The starting design is a 67-residue minibinder whose three-helix fold lies against the strands and nearby loops of a porin family protein from Rhodobacterales. All structures and binding outcomes here come from computation, not from measurement.

Starting design: MSEKQKKLAKELKAALKKAAKKGIDKITDEDVEEAIKKFIKLLTQFYKEGNYNYNDFATDVMSVLLD

Target: MQRLLIALTATAAMALPAAAEVELSFYTGVQEVFSSHVRGEDSNGDDFDFLADWEGKSFEMPPHWGVRATWWRSERLGFGVEFEHTKAYASDATREEFGFDTLEFTDGLNSLTANVFYRWPGIWAEGKITPYVGAGVGLAIPHVEVTRTGSDDETFEYQLAGPSAMIAAGVSYALNEKWALFGEYKSTFSMVSTDLDGGGNLDSNMSTWGINLGVSYSF

Computed backbone of the complex, before any changes:
């Protein structure tokens, strides 16, 4: 699965025409994480299976951010790649109830996706506003930060965890022919499968939602 | 996932596969608009049927698409 997703991302990028309009985007914003089941086994062989409440902590460092490149094959249809940094902290209540000193992905519940975007160029505000939608698939690359209460074993590392997908809908406001501002709702889904230091595993299918505000440059 | 949602997810899968088989340079605006329509119909049905967990819905939809 992961090799196929990586190959599809690389193949799509290489297939784009050289003369296509290229739009580079950078954004930040607020994000939250839906509750999700966390399942696995710790280094002592003790199983766990529970519903975690997650927090995005959007007003704390590090920030949520992302970068995106889109090759517009035509006025309406574009293809691209995107890296997104999101955060997930298990709530204090979740950690206390289920025996975790640390359970978070805060150097990122990151994703790398290949995207398709569809837009309606300049249909609003006398040509200045372009609504769009998008979807993407790729890989989840979490920074896994897990410590069981009472354990010496600490997981604190990036892992390649599993497939990820996104959907987005937003509007772009043209400042001039090169620059635009945009506002966007984005939701992600990631199948996070991780290994724990000292042995064991931790898996969760995690979904996010958020509002992104950003700037784009076309050349 | 309800039987109605499952049917709509399979219709979305079919629209996505139809477009994907064409390759990037052959995908038409009509292909994309069809997939968008199927996706909106699936989301509308999710909200219409009530308040079950979005993560569970997303997991079920992805299971249909990847099957």
């Amino acid at each position: 699965m992961q090799r196929l997703l990586i190959a599809l991302t690389a193949t799509a990028a290489m297939a784009l025409p050289a003369a296509a309009e290229v739009e580079l985007s950078f954004y930040t914003g607020v994000q939250e994480v839906f509750s999700s089941h966390v399942r696995g086994e710790d280094s002592n062989g003790d199983d766990f299976d529970f519903l975690a409440d997650w927090e995005g902590k959007s007003f704390e460092m590090p920030p949520h951010w992302g970068v995106r490149a889109t090759w517009w094959r035509s006025e309406r249809l574009g293809f691209g790649v995107e890296f997104e940094h999101t955060k997930a902290y298990a709530s204090d209540a979740t950690r206390e109830e289920f025996g975790f000193d640390t359970l978070e992905f805060t150097d990122g519940l990151n994703s790398l996706t290949a995207n398709v975007f569809y837009r309606w160029p300049g249909i609003w505000a006398e040509g200045k506003i372009t609504p769009y939608v998008g979807a993407g698939v790729g890989l989840a690359i979490p920074h896994v930060e897990v410590t069981r209460t009472g354990s010496d074993d600490e997981t604190f590392e990036y892992q390649l965890a599993g497939p990820s997908a996104m959907i987005a809908a937003g509007v772009s406001y043209a400042l001039n022919e090169k620059w635009a501002l945009f506002g966007e709702y984005k939701s992600t889904f990631s199948m996070v499968s991780t290994d724990l230091d000292g042995g064991g595993n931790l898996d969760s299918n995690m979904s996010t939602w958020g509002i992104n505000l950003g700037v784009s440059y076309s050349f | 996932m309800s039987e109605k949602q499952k049917k709509l997810a399979k219709e979305l899968k079919a629209a996505l596969k139809k477009a994907a088989k064409k390759g990037i340079d052959k995908i038409t605006d009509e292909d994309v608009e069809e997939a968008i329509k199927k996706f909106i119909k699936l989301l509308t049905q999710f909200y219409k049927e009530g308040n079950y967990n979005y993560n569970d819905f997303a997991t079920d939809v992805m299971s249909v698409l990847l099957d």

In the binder's loop before helix 2, Ile24 and Ile27 rest on target Phe79 and make backbone hydrogen bonds to target Arg73. Helix 2 gathers around target Tyr118, while helix 3 lies over target Phe189 and reaches Asn205 and Ser207. Each variant is built on the best design so far, called the baseline, and compared with it.

Problem: Binder Val32, in helix 2, sits against target Leu77 and Tyr118. What does V32L do?

Solution: The variant ranks lower and is dropped. It cannot be placed reliably on the target, perhaps because the longer leucine crowds a space that fits valine.

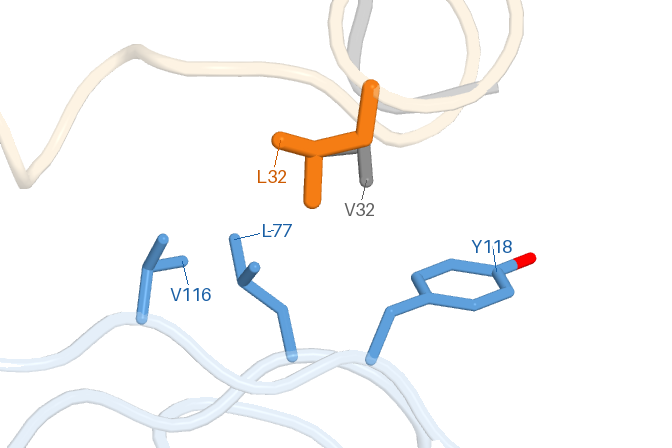
V32L beside target Leu77, Val116 and Tyr118, with the old side chain gray, the new one orange and target residues blue. Here and below, any dashes link polar atoms that lie close in one sampled model; the text counts only contacts that most of the models share.

Problem: Binder Ile24 ties the loop to target Arg73 and Phe79. How does I24P fare?

Solution: It is predicted to diminish binding, so Ile24 stays. The pose is uncertain, but proline restricts the backbone and may distort the loop that meets Arg73.

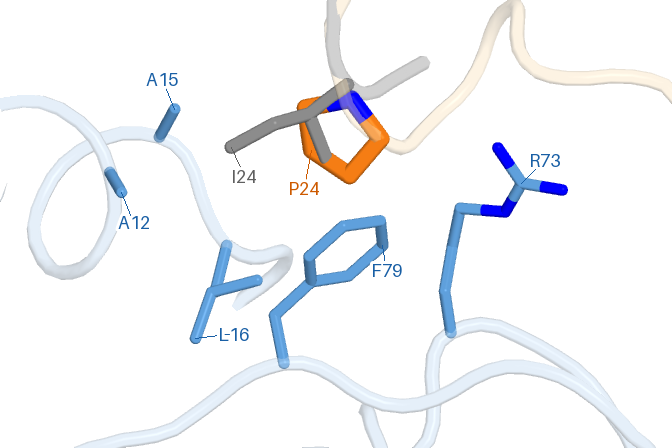
I24P laid onto the earlier pose, near target Leu16, Arg73 and Phe79.

Problem: In helix 3, binder Thr59 touches target Phe189. What follows from T59F?

Solution: The modelled interface improves, and T59F enters the baseline. The ring keeps Phe189 and reaches target Ser190, Met191, Asn205 and Met206, probably burying strand surface that threonine leaves open. The binder also shifts: its Asp25 and Asp29 form salt bridges with target Arg73 and Arg76, respectively, while its Ile24 and Ile27 lose their backbone hydrogen bonds.

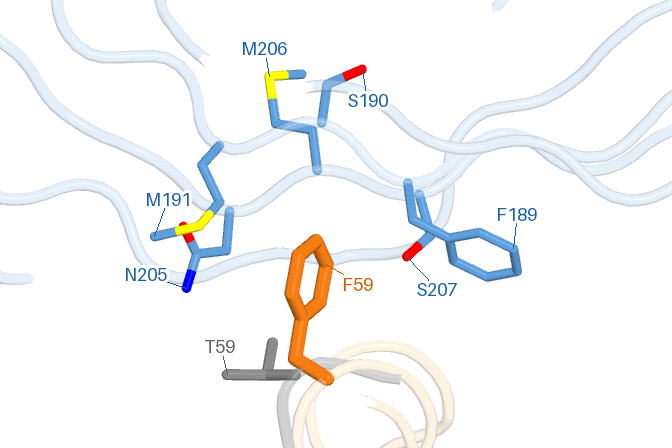
T59F among target Phe189, Ser190, Met191, Asn205, Met206 and Ser207.

Problem: Binder Ile24 now leans on target Arg73, Leu77 and Phe79. Where does I24M rank?

Solution: About level with the baseline, which is kept. Methionine holds on to Phe79, and the loop regains backbone hydrogen bonds to Arg73 but loses its salt bridge there. These effects may cancel.

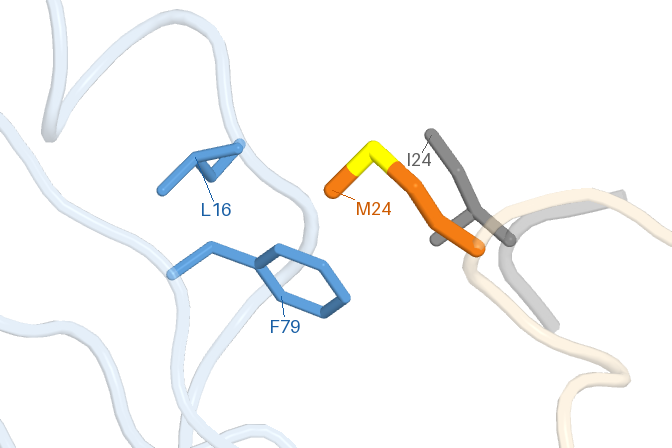
I24M near target Leu16 and Phe79, with the old binder laid onto the new pose.

Problem: Binder Asp29, in helix 2, pairs with target Arg76 and hydrogen-bonds to Tyr118, while binder Ala58, in helix 3, touches target Phe189. What comes of D29E/A58M?

Solution: The variant ranks far higher, and both changes are carried forward. Glu29 hydrogen-bonds to target Ser74 and lies against Arg76, and Met58 plausibly covers Phe189 more fully than alanine can. The pose shifts, exchanging the loop's salt bridge to target Arg73 for backbone hydrogen bonds. Neither change can be credited alone.

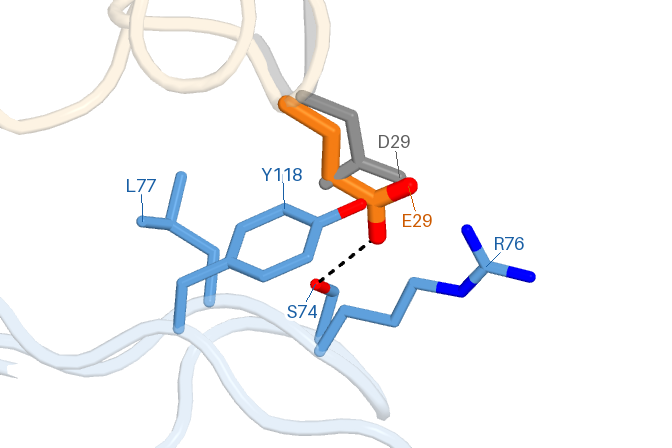
D29E near target Ser74, Arg76, Leu77 and Tyr118, with the old binder laid onto the new pose.

Problem: Lys26, in the binder's loop, only grazes target Arg73. Does K26G matter?

Solution: Predicted binding is essentially unchanged, and the baseline keeps Lys26. Glycine has the same marginal contact, suggesting that the lysine side chain contributes little.

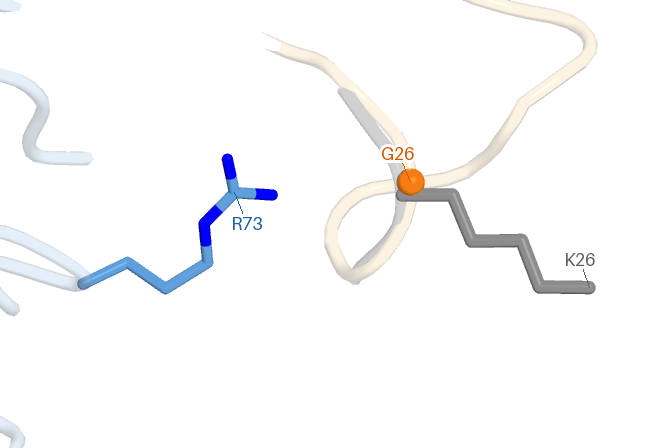
K26G beside target Arg73.

Problem: Binder Lys17, in helix 1, has no lasting target contact, whereas binder Phe59 spans the strands around target Phe189 and Met206. What is the effect of K17L/F59T?

Solution: The modelled interface deteriorates sharply, and neither change is kept. Leu17 likewise finds no steady partner. In a shifted pose, Thr59 touches Phe189 and hydrogen-bonds to target Asn205. Losing the ring's broad coverage is a likely cost, though K17L may also contribute.

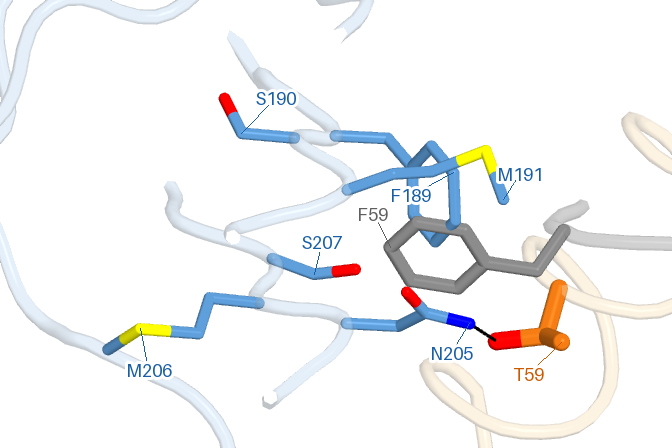
F59T with target Phe189, Met191, Asn205 and Met206.

Problem: Binder Asp25 makes a backbone hydrogen bond to target Arg73, and binder Met58 rests on target Phe189. How does D25E/M58A compare?

Solution: It ranks far lower and is set aside. Both positions keep their partners, so the contacts alone do not explain the drop. Alanine's smaller nonpolar surface is a reasonable suspect, but its effect is not separated from that of D25E.

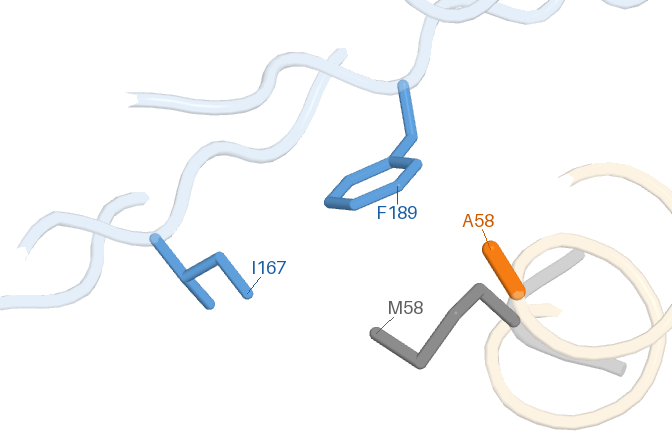
M58A near target Ile167 and Phe189.

Problem: In the binder's loop, Lys26 brushes target Arg73, while Ile27 bonds to it through the backbone and touches target Phe79. What happens with K26W/I27W?

Solution: The pair is predicted to diminish binding greatly, so the baseline stands. The tryptophans make the same contacts as before, leaving the cause unclear. Adjacent bulky rings may strain the loop.

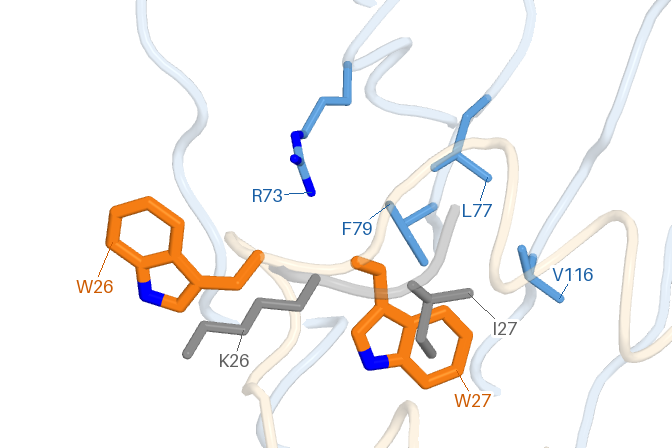
K26W/I27W among target Arg73, Leu77, Phe79 and Val116.

Problem: Binder Ile36, in helix 2, meets target Tyr118, and binder Met58 meets target Phe189. Where does I36Y/M58V land?

Solution: This variant ranks much lower and is discarded. No dependable pose emerges. Tyrosine could be too bulky beside Tyr118, or the short, branched valine could suit both the helix and Phe189 less well than methionine.

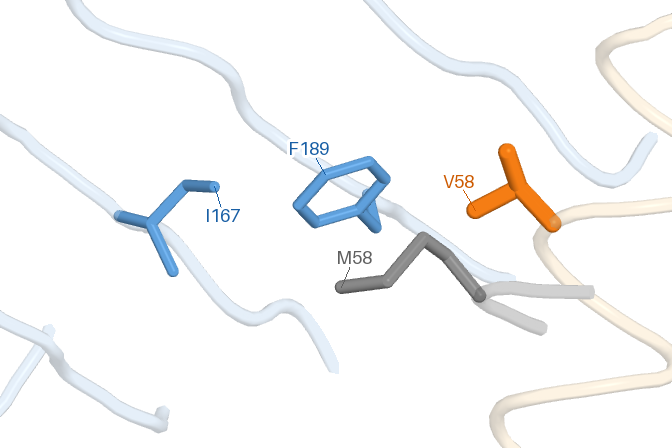
M58V near target Ile167 and Phe189.

Problem: Binder Phe59 covers target Phe189 to Met191 and Asn205 to Ser207. What does F59T do by itself?

Solution: The modelled interface deteriorates, and Phe59 remains. Threonine retains Phe189 and hydrogen-bonds to Asn205, which apparently cannot replace the ring's packing. The loss is milder than with K17L/F59T, suggesting that K17L carries a cost in that pair despite lacking a steady target contact.

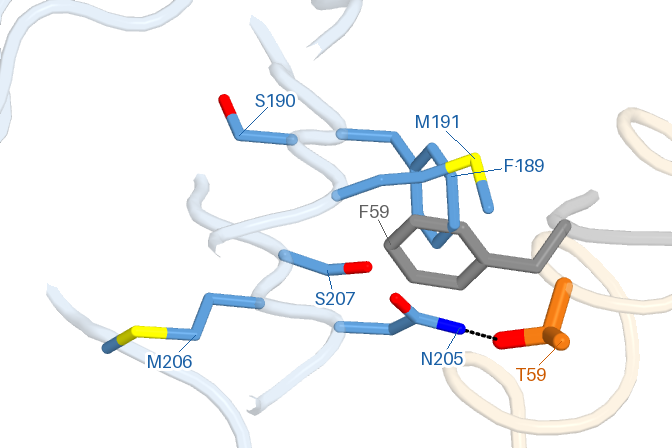
F59T against target Phe189 to Met191 and Asn205 to Ser207.

Problem: In binder helix 2, Ile36 contacts target Tyr118, and Phe39 currently has no consistent partner. What results from I36M/F39Y?

Solution: The pair is predicted to boost binding and joins the baseline. Met36 stays on Tyr118, and Tyr39 just reaches target Ile167. Flexible methionine may settle better against the ring, but the contacts hardly differ and either change could be responsible.

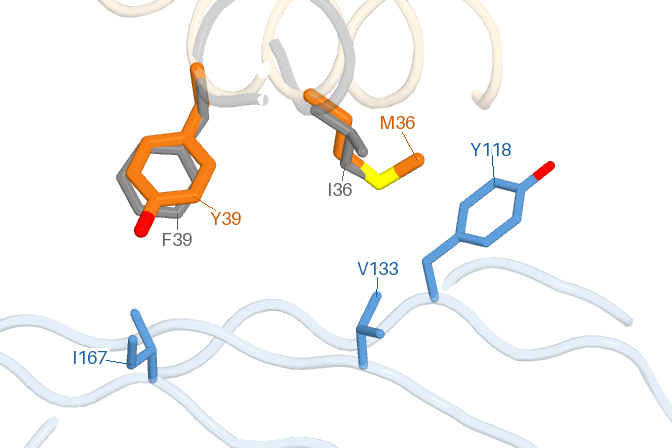
I36M/F39Y with target Tyr118, Val133 and Ile167.

Problem: Binder Glu29 hydrogen-bonds to target Ser74 and touches Arg76, while binder Tyr54, in helix 3, lies on target Phe189. How does E29F/Y54I fare?

Solution: It ranks far lower and is not adopted. Phe29 touches target Arg76 and Tyr118 but cannot make the Ser74 bond, and Ile54 has no steady contact. Binder Val32 and Glu33 also lose hold of Tyr118, so the damage may involve both helices.

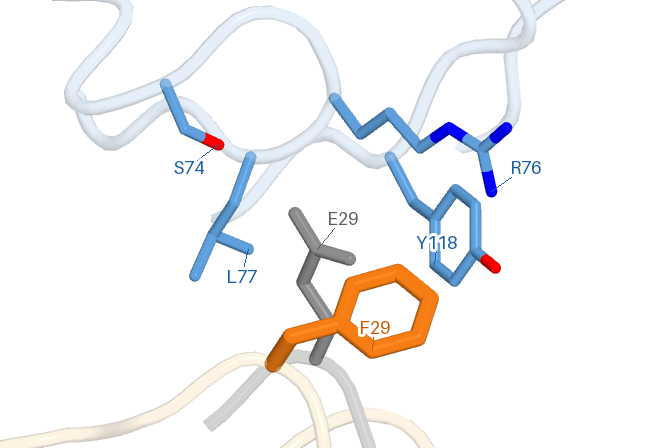
E29F among target Ser74, Arg76, Leu77 and Tyr118.

Problem: Binder Ile27 sits on target Phe79, with a backbone hydrogen bond to target Arg73. What is predicted for I27D?

Solution: The modelled interface deteriorates severely, so Ile27 is retained. Aspartate keeps neither contact, and binder Val32 parts from target Tyr118. A short, charged side chain is probably a poor match for the nonpolar face of Phe79.

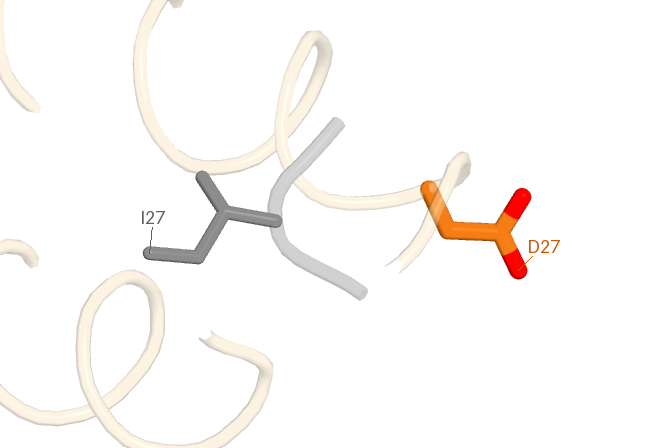
I27D with the old binder laid onto the new pose and no target residue near enough to draw.

Problem: Binder Ile27 engages target Arg73 and Phe79, while binder Leu66, late in helix 3, rests on target Pro163 and Met191. What does I27K/L66E do?

Solution: It is predicted to diminish binding substantially, and the baseline holds. The variant's placement is too uncertain to read contacts from. Both changes put charge against nonpolar patches, where shedding water is likely to be costly, but their shares of the loss are unknown.

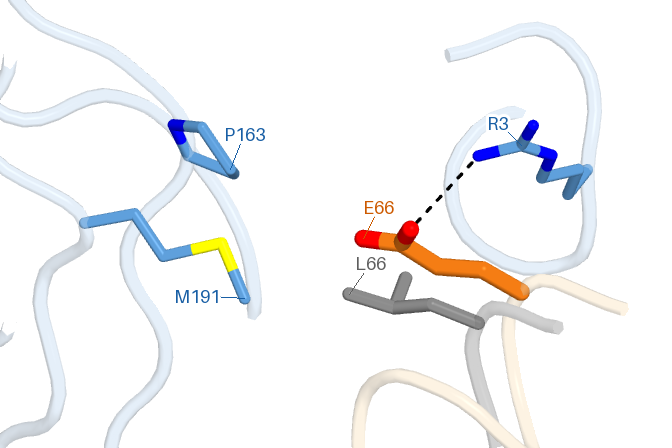
L66E near target Arg3, Pro163 and Met191.

Problem: Asp25, in the binder's loop, holds target Arg73 by a backbone hydrogen bond. How does D25L rank?

Solution: Roughly the same, and Asp25 stays. Leucine preserves the bond, which fits a contact that needs no acidic side chain.

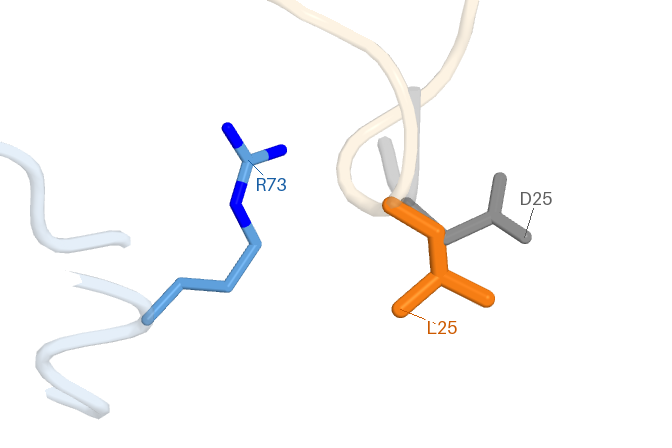
D25L beside target Arg73.

Problem: With Met36 and Tyr39 in the binder, its Phe59 still spans the strands around target Phe189 and Met206. What does F59T do in this setting?

Solution: Again the variant ranks lower, and Phe59 is kept. Thr59 reaches only target Phe189 and Asn205. The repeated result supports the inference that broad packing is worth more here than threonine's hydrogen bond.

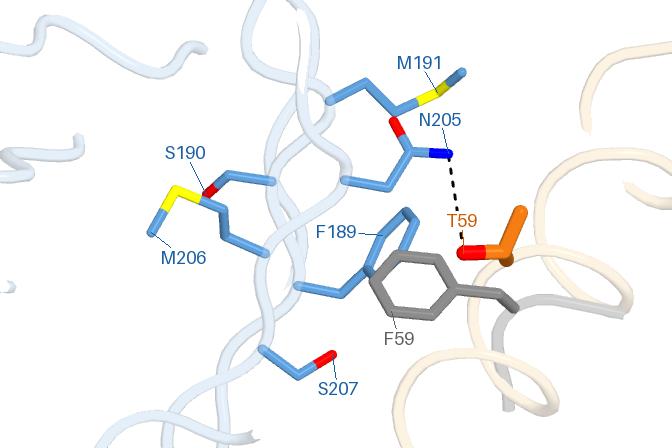
F59T facing target Phe189, Met191, Asn205 and Met206.

Problem: Binder Lys26 skims target Arg73, and binder Glu29 reaches target Ser74 and Arg76. What follows from K26Y/E29D?

Solution: The modelled interface deteriorates, and both changes are left behind. Tyr26 remains peripheral, while Asp29 touches Arg76 without bonding to Ser74. Aspartate may be too short to reach, although a cost from the tyrosine cannot be excluded.

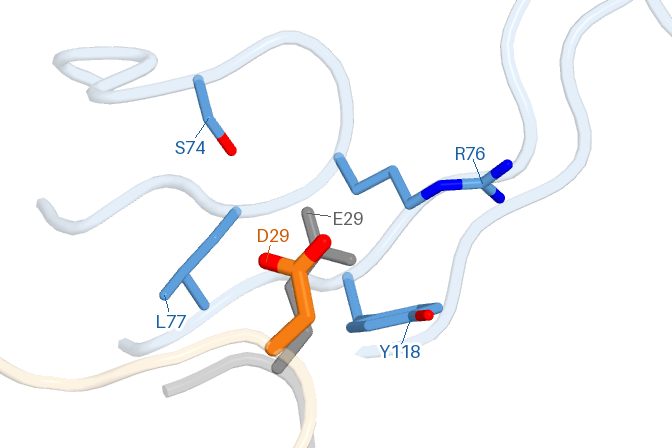
E29D among target Ser74, Arg76, Leu77 and Tyr118.

The best design overall carries D29E/I36M/F39Y/A58M/T59F. It ranks far higher than the starting design, and its interface is predicted with confidence.

Final design: MSEKQKKLAKELKAALKKAAKKGIDKITEEDVEEAMKKYIKLLTQFYKEGNYNYNDFMFDVMSVLLD

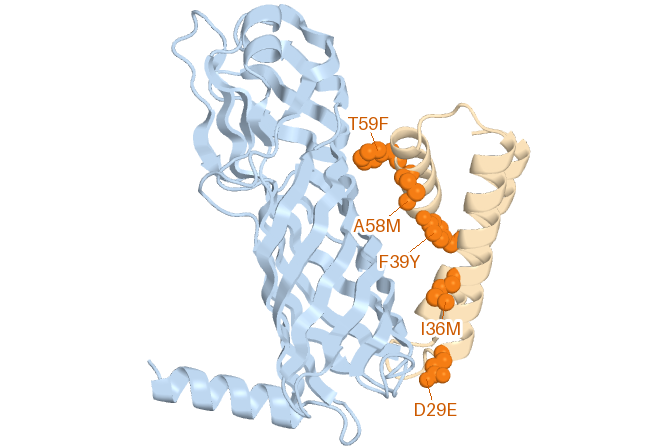
The final complex, with the target pale blue, the binder pale orange and side chains that differ from the start as orange spheres.

Against this target, the predictions favor broad nonpolar coverage of the strands around Phe189. The clearest case is phenylalanine at binder position 59, which outranks threonine in every comparison. Binder Tyr54, Met58 and Met62 share target Phe189, and binder Leu66 extends the patch over target Pro163 and Met191, though none of these is tested alone.

Around target Tyr118, the favored binder has a compact valine at 32, a hydrogen-bonding glutamate at 33 and methionine at 36, the last introduced together with tyrosine at 39. Glutamate at 29 appears to supply the length and polarity to reach target Ser74. The binder's loop does best with aliphatic side chains at 24 and 27 against target Phe79 and a backbone able to bond to target Arg73, while positions 25 and 26 tolerate leucine and glycine, respectively.

The predictions argue against proline at binder position 24, leucine at 32 and charge at 27. Paired changes also suggest, less conclusively, avoiding bulky aromatics at 26, 27, 29 and 36, smaller side chains at 54 and 58, and charge at 66.